The starting design is a 125-residue nanobody: DVQLVESGGGLVNPGGSLRLSCAASGRISEYSFTGWFRQAPGKEREFVVAIDWDGFTDDAVSLEGRFTISRDNAKNTVYLQINSLRPEDTAVYYCASRNYRRIPLDFWTRPFDYWGQGTLVTVSS

Its target is a bacterial PqqD family protein: MMKQDKYNFVLYIPEITHKQYRLNDEGKVILDLGLNPMKKLMGKLVNRQPISDIELDELSSSAWLNINGERSILDLARIQSEKTGDDIDESVRRIVQFIRYISKRGWIKFKGYKKN

Modelled complex:
């Protein structure tokens, strides 16, 4: 067997785990980061306000809202490609960067692997 | 506006370590995001490591974890610790900052708003 034990990451299916989000008036996603009183107090003591929410830009919001537990990363990239007019390879690169970031943040998990 | 000043560059032997500093002044947003980039002679600027507003860090996979970022919020200073230095690490190292109100789709490659002048790190051969 010549194949390595590797996976094709773009076939993975993400699912949102960070349910604390809303849309603003522009249709962009606002993630609620859930600050506790201790973080607020510590921020005040060092003269830096802790961030309680963060906005996703238009393209990141589209990607986030299209994560439905059924679409693969590749499916998300195709949607982005249609939205921006970029070729699929560029859209895959951008989506993979975003998915890796929000995965490391713990805001998504992977349900499975979409077969070819 | 935000002003970024790097320091701590210099000549170092292979296998050595170096700590760079990036002091920030001016209006710094609570959404501040700071990263380090480097540019070797004749090459394009490349991402090294970044730290988010809340201390979350991410680094370039190719650098094998030899580059560690940290932040001292009281001093508005970000540090880059470089360990096990190699001749190919010779470059001008730039600090960059983005006052995020938004997370972009591919923010490691999007332009940062503020850049320092750079500090030279030379690793002797």
């Amino acid at each position: 067997m010549m194949k390595q034990d590797k996976y094709n990451f773009v076939l993975y299916i993400p699912e949102i785990t960070h349910k604390q989000y809303r849309l603003n008036d522009e249709g962009k996603v606002i993630l609620d980061l859930g600050l506790n009183p201790m973080k607020k107090l510590m921020g005040k003591l060092v003269n830096r306000q802790p961030i309680s929410d963060i906005e996703l830009d238009e393209l990141s919001s589209s990607a986030w809202l299209n994560i439905n537990g059924e679409r693969s990363i590749l499916d998300l990239a195709r949607i982005q490609s249609e939205k921006t007019g970029d070729d699929i390879d560029e859209s895959v690169r951008r989506i993979v960067q975003f998915i890796r970031y929000i995965s490391k943040r713990g805001w998504i998990k992977f349900k499975g692997y979409k077969k070819n | 506006d935000v002003q970024l000043v790097e320091s701590g560059g210099g000549l170092v032997n292979p296998g050595g370590s170096l700590r760079l500093s990036c002091a920030a002044s001016g209006r710094i947003s609570e959404y501040s995001f700071t990263g380090w980039f480097r540019q070797a002679p004749g090459k394009e600027r490349e991402f090294v490591v970044a730290i988010d507003w809340d201390g979350f860090t991410d680094d370039a996979v190719s650098l094998e974890g030899r580059f560690t970022i940290s932040r001292d919020n009281a001093k508005n200073t970000v540090y880059l610790q470089i360990n096990s230095l190699r001749p190919e690490d010779t470059a001008v190292y730039y600090c960059a900052s983005r006052n995020y109100r938004r997370i972009p789709l591919d923010f490691w490659t999007r332009p940062f708003d503020y850049w320092g002048q750079g500090t030279l790190v030379t690793v002797s051969s």

None of these binders was made or assayed, so all structures and binding effects are predictions. Residues are numbered sequentially along each chain, not by an antibody scheme.

The nanobody docks mainly through two loops. In CDR3, I103 lies against the target's I54, L56, Y101 and W107, and its backbone hydrogen-bonds to that of target E55 and D57. Binder L105 meets the target's L59, S60, R94 and F98, while binder D106 pairs with R94. In CDR2, D52 and D54 form salt bridges to target R105, and D58 forms one to target K104. The binder's W53 and F56 add aromatic packing. Each round alters the best design so far, the incumbent.

Round 1 tries F56Q/L105S, and the modelled interaction gets much weaker. Binder F56 had covered target Y101, K104 and R105, and binder L105 had rested by target L59 and F98. With both made polar, the nanobody cannot be placed reliably. Lost hydrophobic packing is a likely cause, though the two swaps cannot be separated.

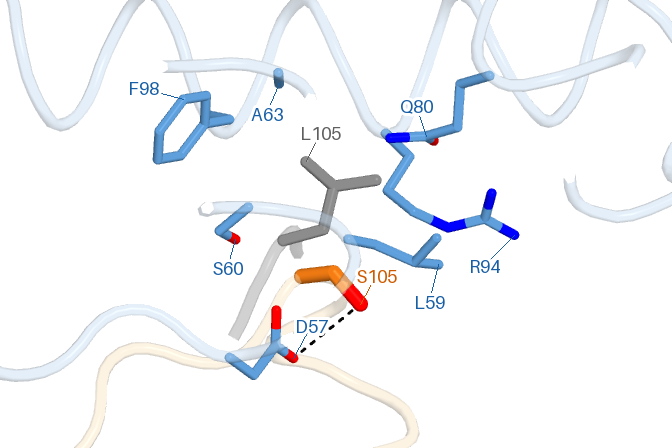
L105S near target L59, R94 and F98, with the old side chain gray, the new one orange and target residues blue. Only one of the repeated predictions is pictured each time, with dashes for its possible hydrogen bonds; the text counts only contacts that most of the models share.

In round 2, S32F/R102I gives a predicted gain and becomes the incumbent. Binder position 32 makes no stable contact before or after. Binder R102 lay against target E55 and D57 but also near the target's positive K28, and isoleucine keeps the D57 contact without that like-charge pairing. Relief of repulsion may explain the gain, although neither swap is tested alone.

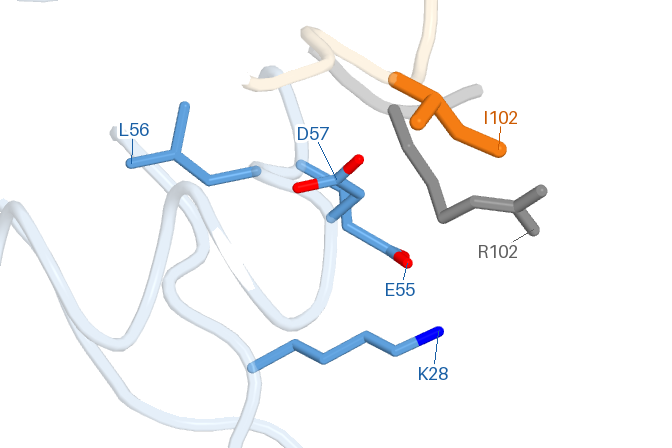
R102I beside target K28, E55, L56 and D57.

Round 3, D52E/D54E, is disfavored by the calculation. Both glutamates still bridge to target R105, and binder position 52 keeps its hydrogen bond to target Y101, but binder F56 loses contact with that tyrosine. With charge unchanged, the longer side chains may simply fit less well.

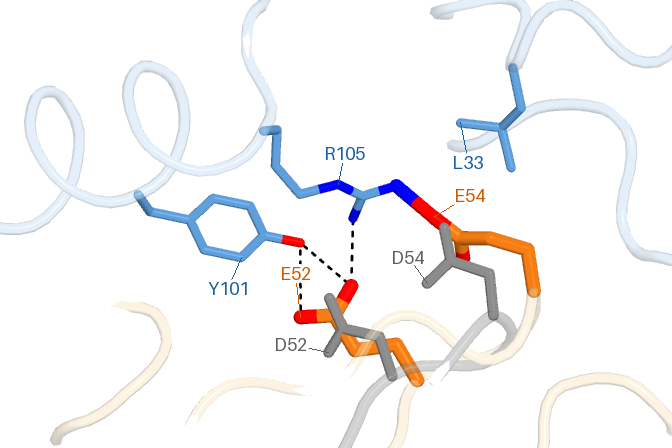
D52E/D54E with target L33, Y101 and R105.

L105D, alone in round 4, brings a large predicted loss. In the incumbent, the leucine nestles among target L59, S60, Q80, R94, I95 and F98. Aspartate gains a salt bridge to R94, but keeps only the L59 packing and sits near the target's negative D57. The new ion pair apparently cannot pay for putting a charge in a largely greasy pocket.

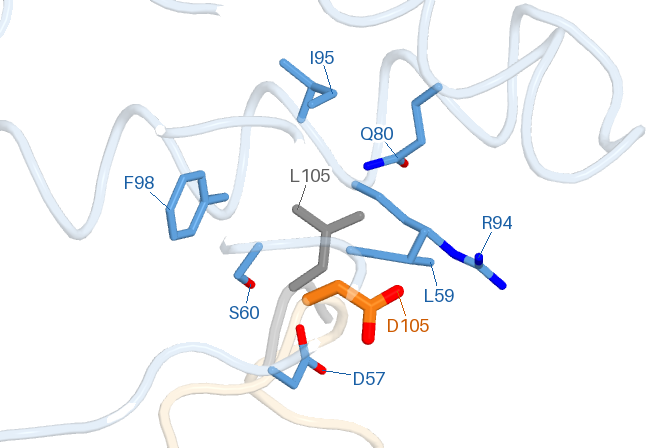
L105D among target D57, L59, R94, I95 and F98.

For W53D/I103Y/W108T in round 5, the predicted effect is strongly negative. Binder W53 had touched target I51, I54 and R105, binder W108 had touched target R93 and Q97, and I103 had occupied its hydrophobic site. No dependable binding arrangement emerges, so the damage cannot be traced to one swap.

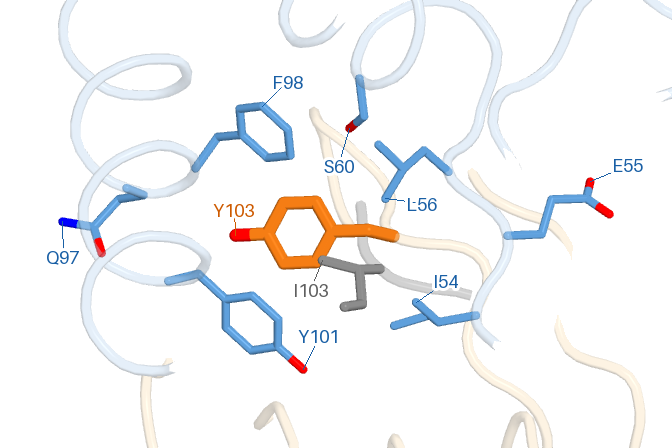
I103Y with target I54, L56, F98 and Y101.

Round 6 makes D54S/L105F, which is expected to be a weaker binder. Phenylalanine reaches the same target residues as leucine, while serine replaces the salt bridge to target R105 with a hydrogen bond. Elsewhere, binder D59 gains a salt bridge to target R100, and binder F56 leaves target Y101. The missing charge or the bulkier ring could be responsible.

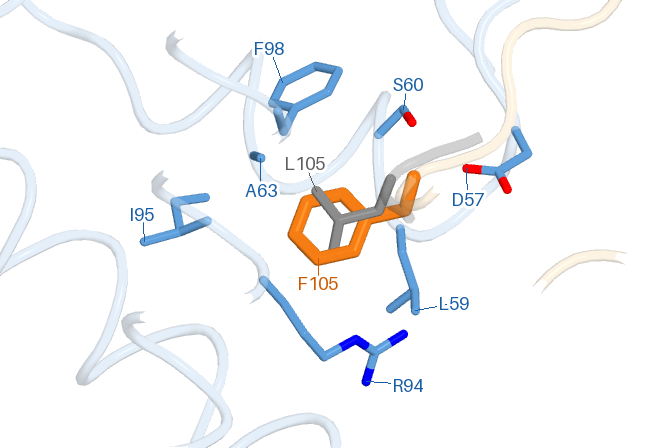
L105F among target L59, S60, R94, I95 and F98.

With Y100M/R101L/I103W in round 7, the modelled interaction gets far weaker. Binder Y100 had no lasting contact, whereas binder R101 and I103 both paired with the backbone of target E55. The variant has no trustworthy docked structure. As in round 5, a large ring at 103 may overfill the site, but both times other swaps come with it.

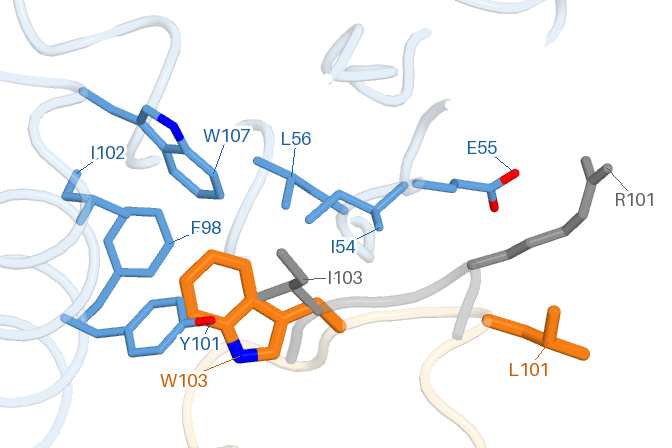
I103W and R101L near target I54, E55, L56, Y101 and W107.

Round 8 tests I103A by itself, and the result is a predicted loss. Alanine gives up the packing against target I54, L56, Y101 and W107, along with the backbone hydrogen bonds, and only grazes the surface. The nanobody shifts, making new CDR2 hydrogen bonds to target Q97 and K104 while binder P104 loses its bond to target S60. This suggests that the isoleucine side chain holds the CDR3 backbone in place.

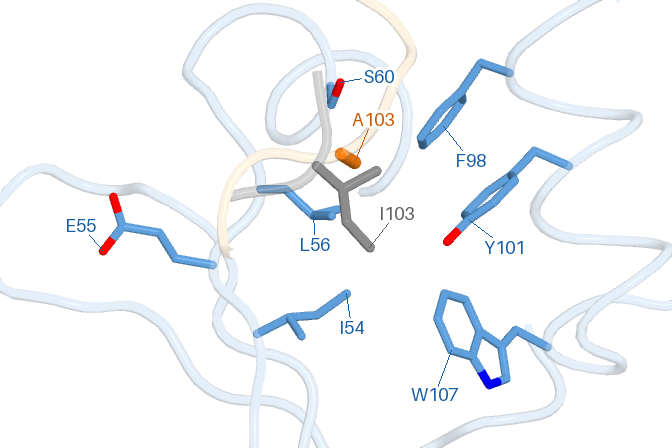
I103A with target I54, L56, Y101 and W107.

The calculation favors D58Q in round 9, and it is carried forward. The aspartate's salt bridge to target K104 disappears, and glutamine only brushes target Q97, R100, Y101 and K104. Nearby, the backbone of binder T57 now bonds to K104 and binder D54 settles against target R105, though F56 loses target Y101. The benefit may come from how the surrounding loop adjusts.

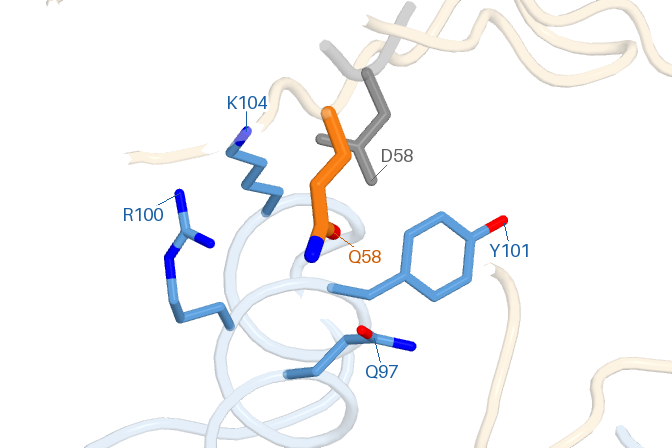
D58Q near target Q97, R100, Y101 and K104.

Round 10 introduces W53F/Y100R, whose predicted effect is positive, making it the incumbent. Phenylalanine keeps the tryptophan's contacts with target I51 and I54 and adds target L33. Binder position 100 still has no steady partner. Binder F32 and F33 now reach target I54 and Y101 respectively, while binder E30 and Y31 lose packing. A smaller ring may let its neighbors close in, though the arginine could also contribute.

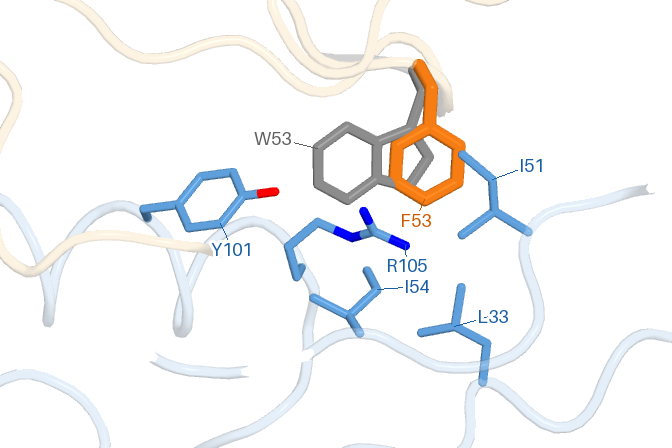
W53F with target L33, I51, I54, Y101 and R105.

F56G, in round 11, is expected to be a much weaker binder. The ring had lain against target K104 and R105, and glycine makes no lasting contact. Lysine and arginine have long hydrocarbon stems that an aromatic ring can cover, so the lost packing probably matters, as may glycine's extra flexibility.

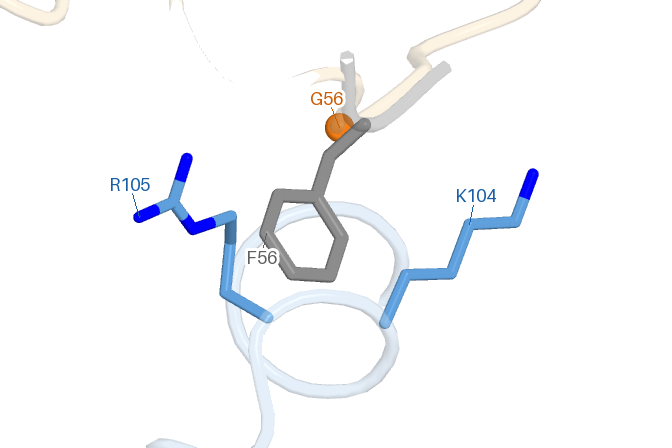
F56G beside target K104 and R105.

Round 12 combines E30S/Q58V/W108G, and the modelled interaction gets stronger, so all three are kept. Binder Q58 had by now settled against target Q97 and Y101, and valine retains that packing without the hydrogen bond to Q97. The other swaps give up a salt bridge to target R48 and the tryptophan's contacts with target R93 and Q97. Meanwhile binder D59 moves its salt bridge from target R100 to K104, and framework V61 moves from that arginine onto target V96 and Q97. This reseating may outweigh the losses, but no single swap can take the credit.

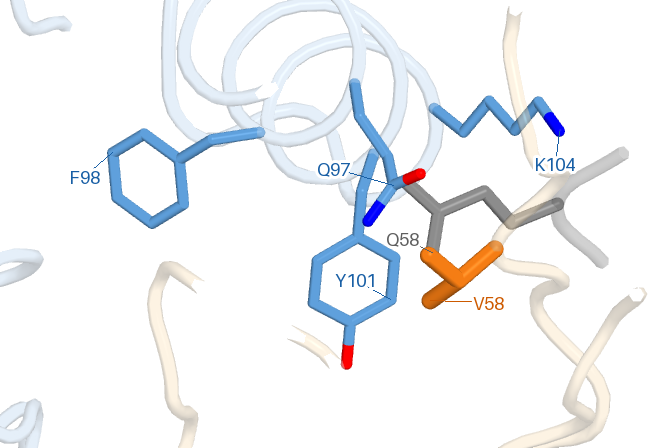
Q58V with target Q97, F98, Y101 and K104.

I102T/I103N is strongly disfavored by the calculation in round 13. Threonine loses the packing against target E55 and D57. Asparagine merely skims the site that I103 filled, and that position's backbone hydrogen bonds vanish. Taken with I103A, this points to a need for nonpolar bulk at 103, though the threonine may add to the harm.

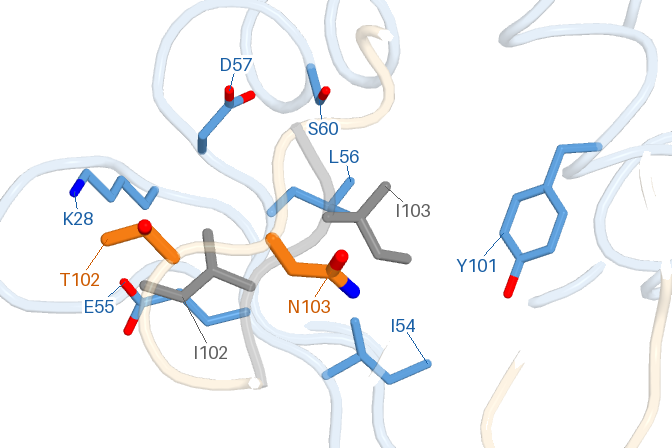
I102T/I103N near target I54, E55, L56, D57 and Y101.

In round 14, S29T/F33I produces a predicted loss. Binder S29 had only faint contact with target R48, and threonine has none that persists. Isoleucine at 33 loses the phenylalanine's contact with target Y101, and binder F32, F53 and I103 also shed packing, despite some new contacts elsewhere. The missing ring seems the likelier cause, but it is not isolated.

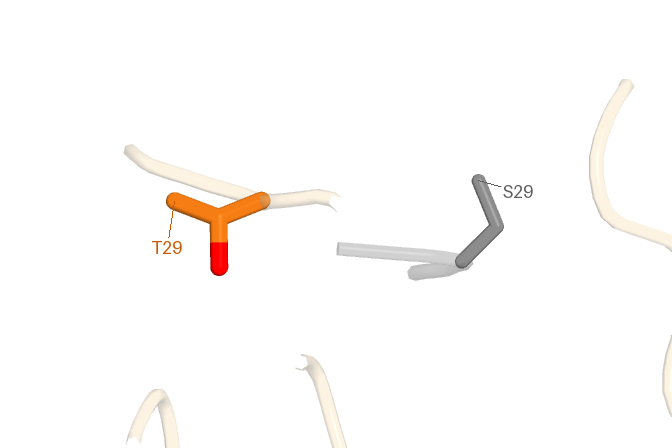
S29T with the old binder laid onto the new pose and no target residue near enough to draw.

Round 15 applies D52E/V58Y/D106G, and the predicted effect is sharply negative. Glutamate preserves the contacts of binder D52. Tyrosine trades the valine's packing on target Q97 for packing and a hydrogen bond with target R100, and glycine abandons the salt bridge to target R94. Binder F33 and F47 also lose their contacts. The broken salt bridge, a looser CDR3 or crowding in CDR2 could each play a part.

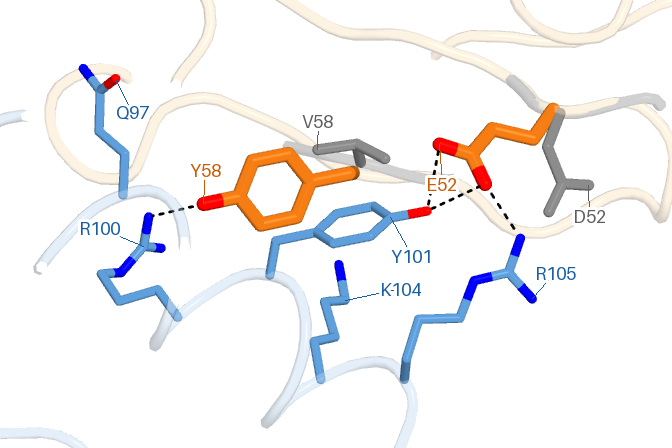
V58Y and D52E near target Q97, R100, Y101 and R105, with the old binder laid onto the new pose.

The best design is the incumbent from round 12, which differs from the start by E30S/S32F/W53F/D58V/Y100R/R102I/W108G. Its interface is modelled with confidence, and it is expected to be a far stronger binder than the starting nanobody.

Its sequence is: DVQLVESGGGLVNPGGSLRLSCAASGRISSYFFTGWFRQAPGKEREFVVAIDFDGFTVDAVSLEGRFTISRDNAKNTVYLQINSLRPEDTAVYYCASRNRRIIPLDFGTRPFDYWGQGTLVTVSS

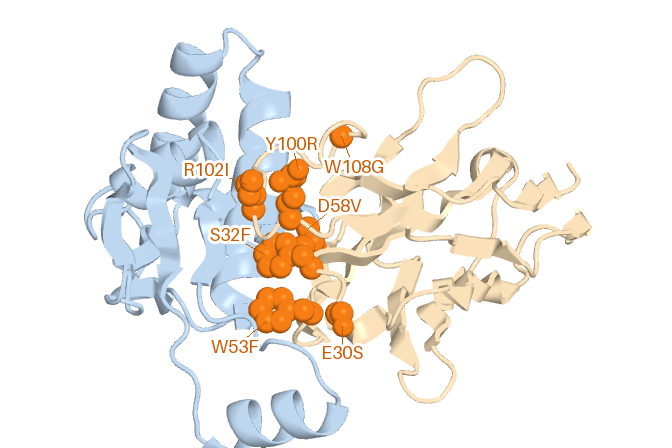
The whole final complex, with the target pale blue, the binder pale orange and side chains that differ from the start as orange spheres.

Against this target, the predictions favor two aliphatic anchors in CDR3: isoleucine at 103, facing target I54, L56, Y101 and W107, and leucine at 105, in the pocket around target L59, I95 and F98. Around them, the favored designs keep the backbone pairing with target E55 and D57, an uncharged residue at 102 and an aspartate at 106 for target R94.

In CDR2, they favor phenylalanine at 56 over target K104 and R105, and short acids at 52 and 54 for that arginine. Position 58 does better without its acid. Valine there and phenylalanines at 33 and 53 also look suitable, on evidence from combined swaps.

The calculations argue against shrinking 103, putting an acid at 105 or stripping the ring from 56, and less directly against polar or large aromatic residues at 103. A salt bridge alone is a poor guide here, since L105D adds one with a large predicted loss and D58Q removes one with a predicted gain.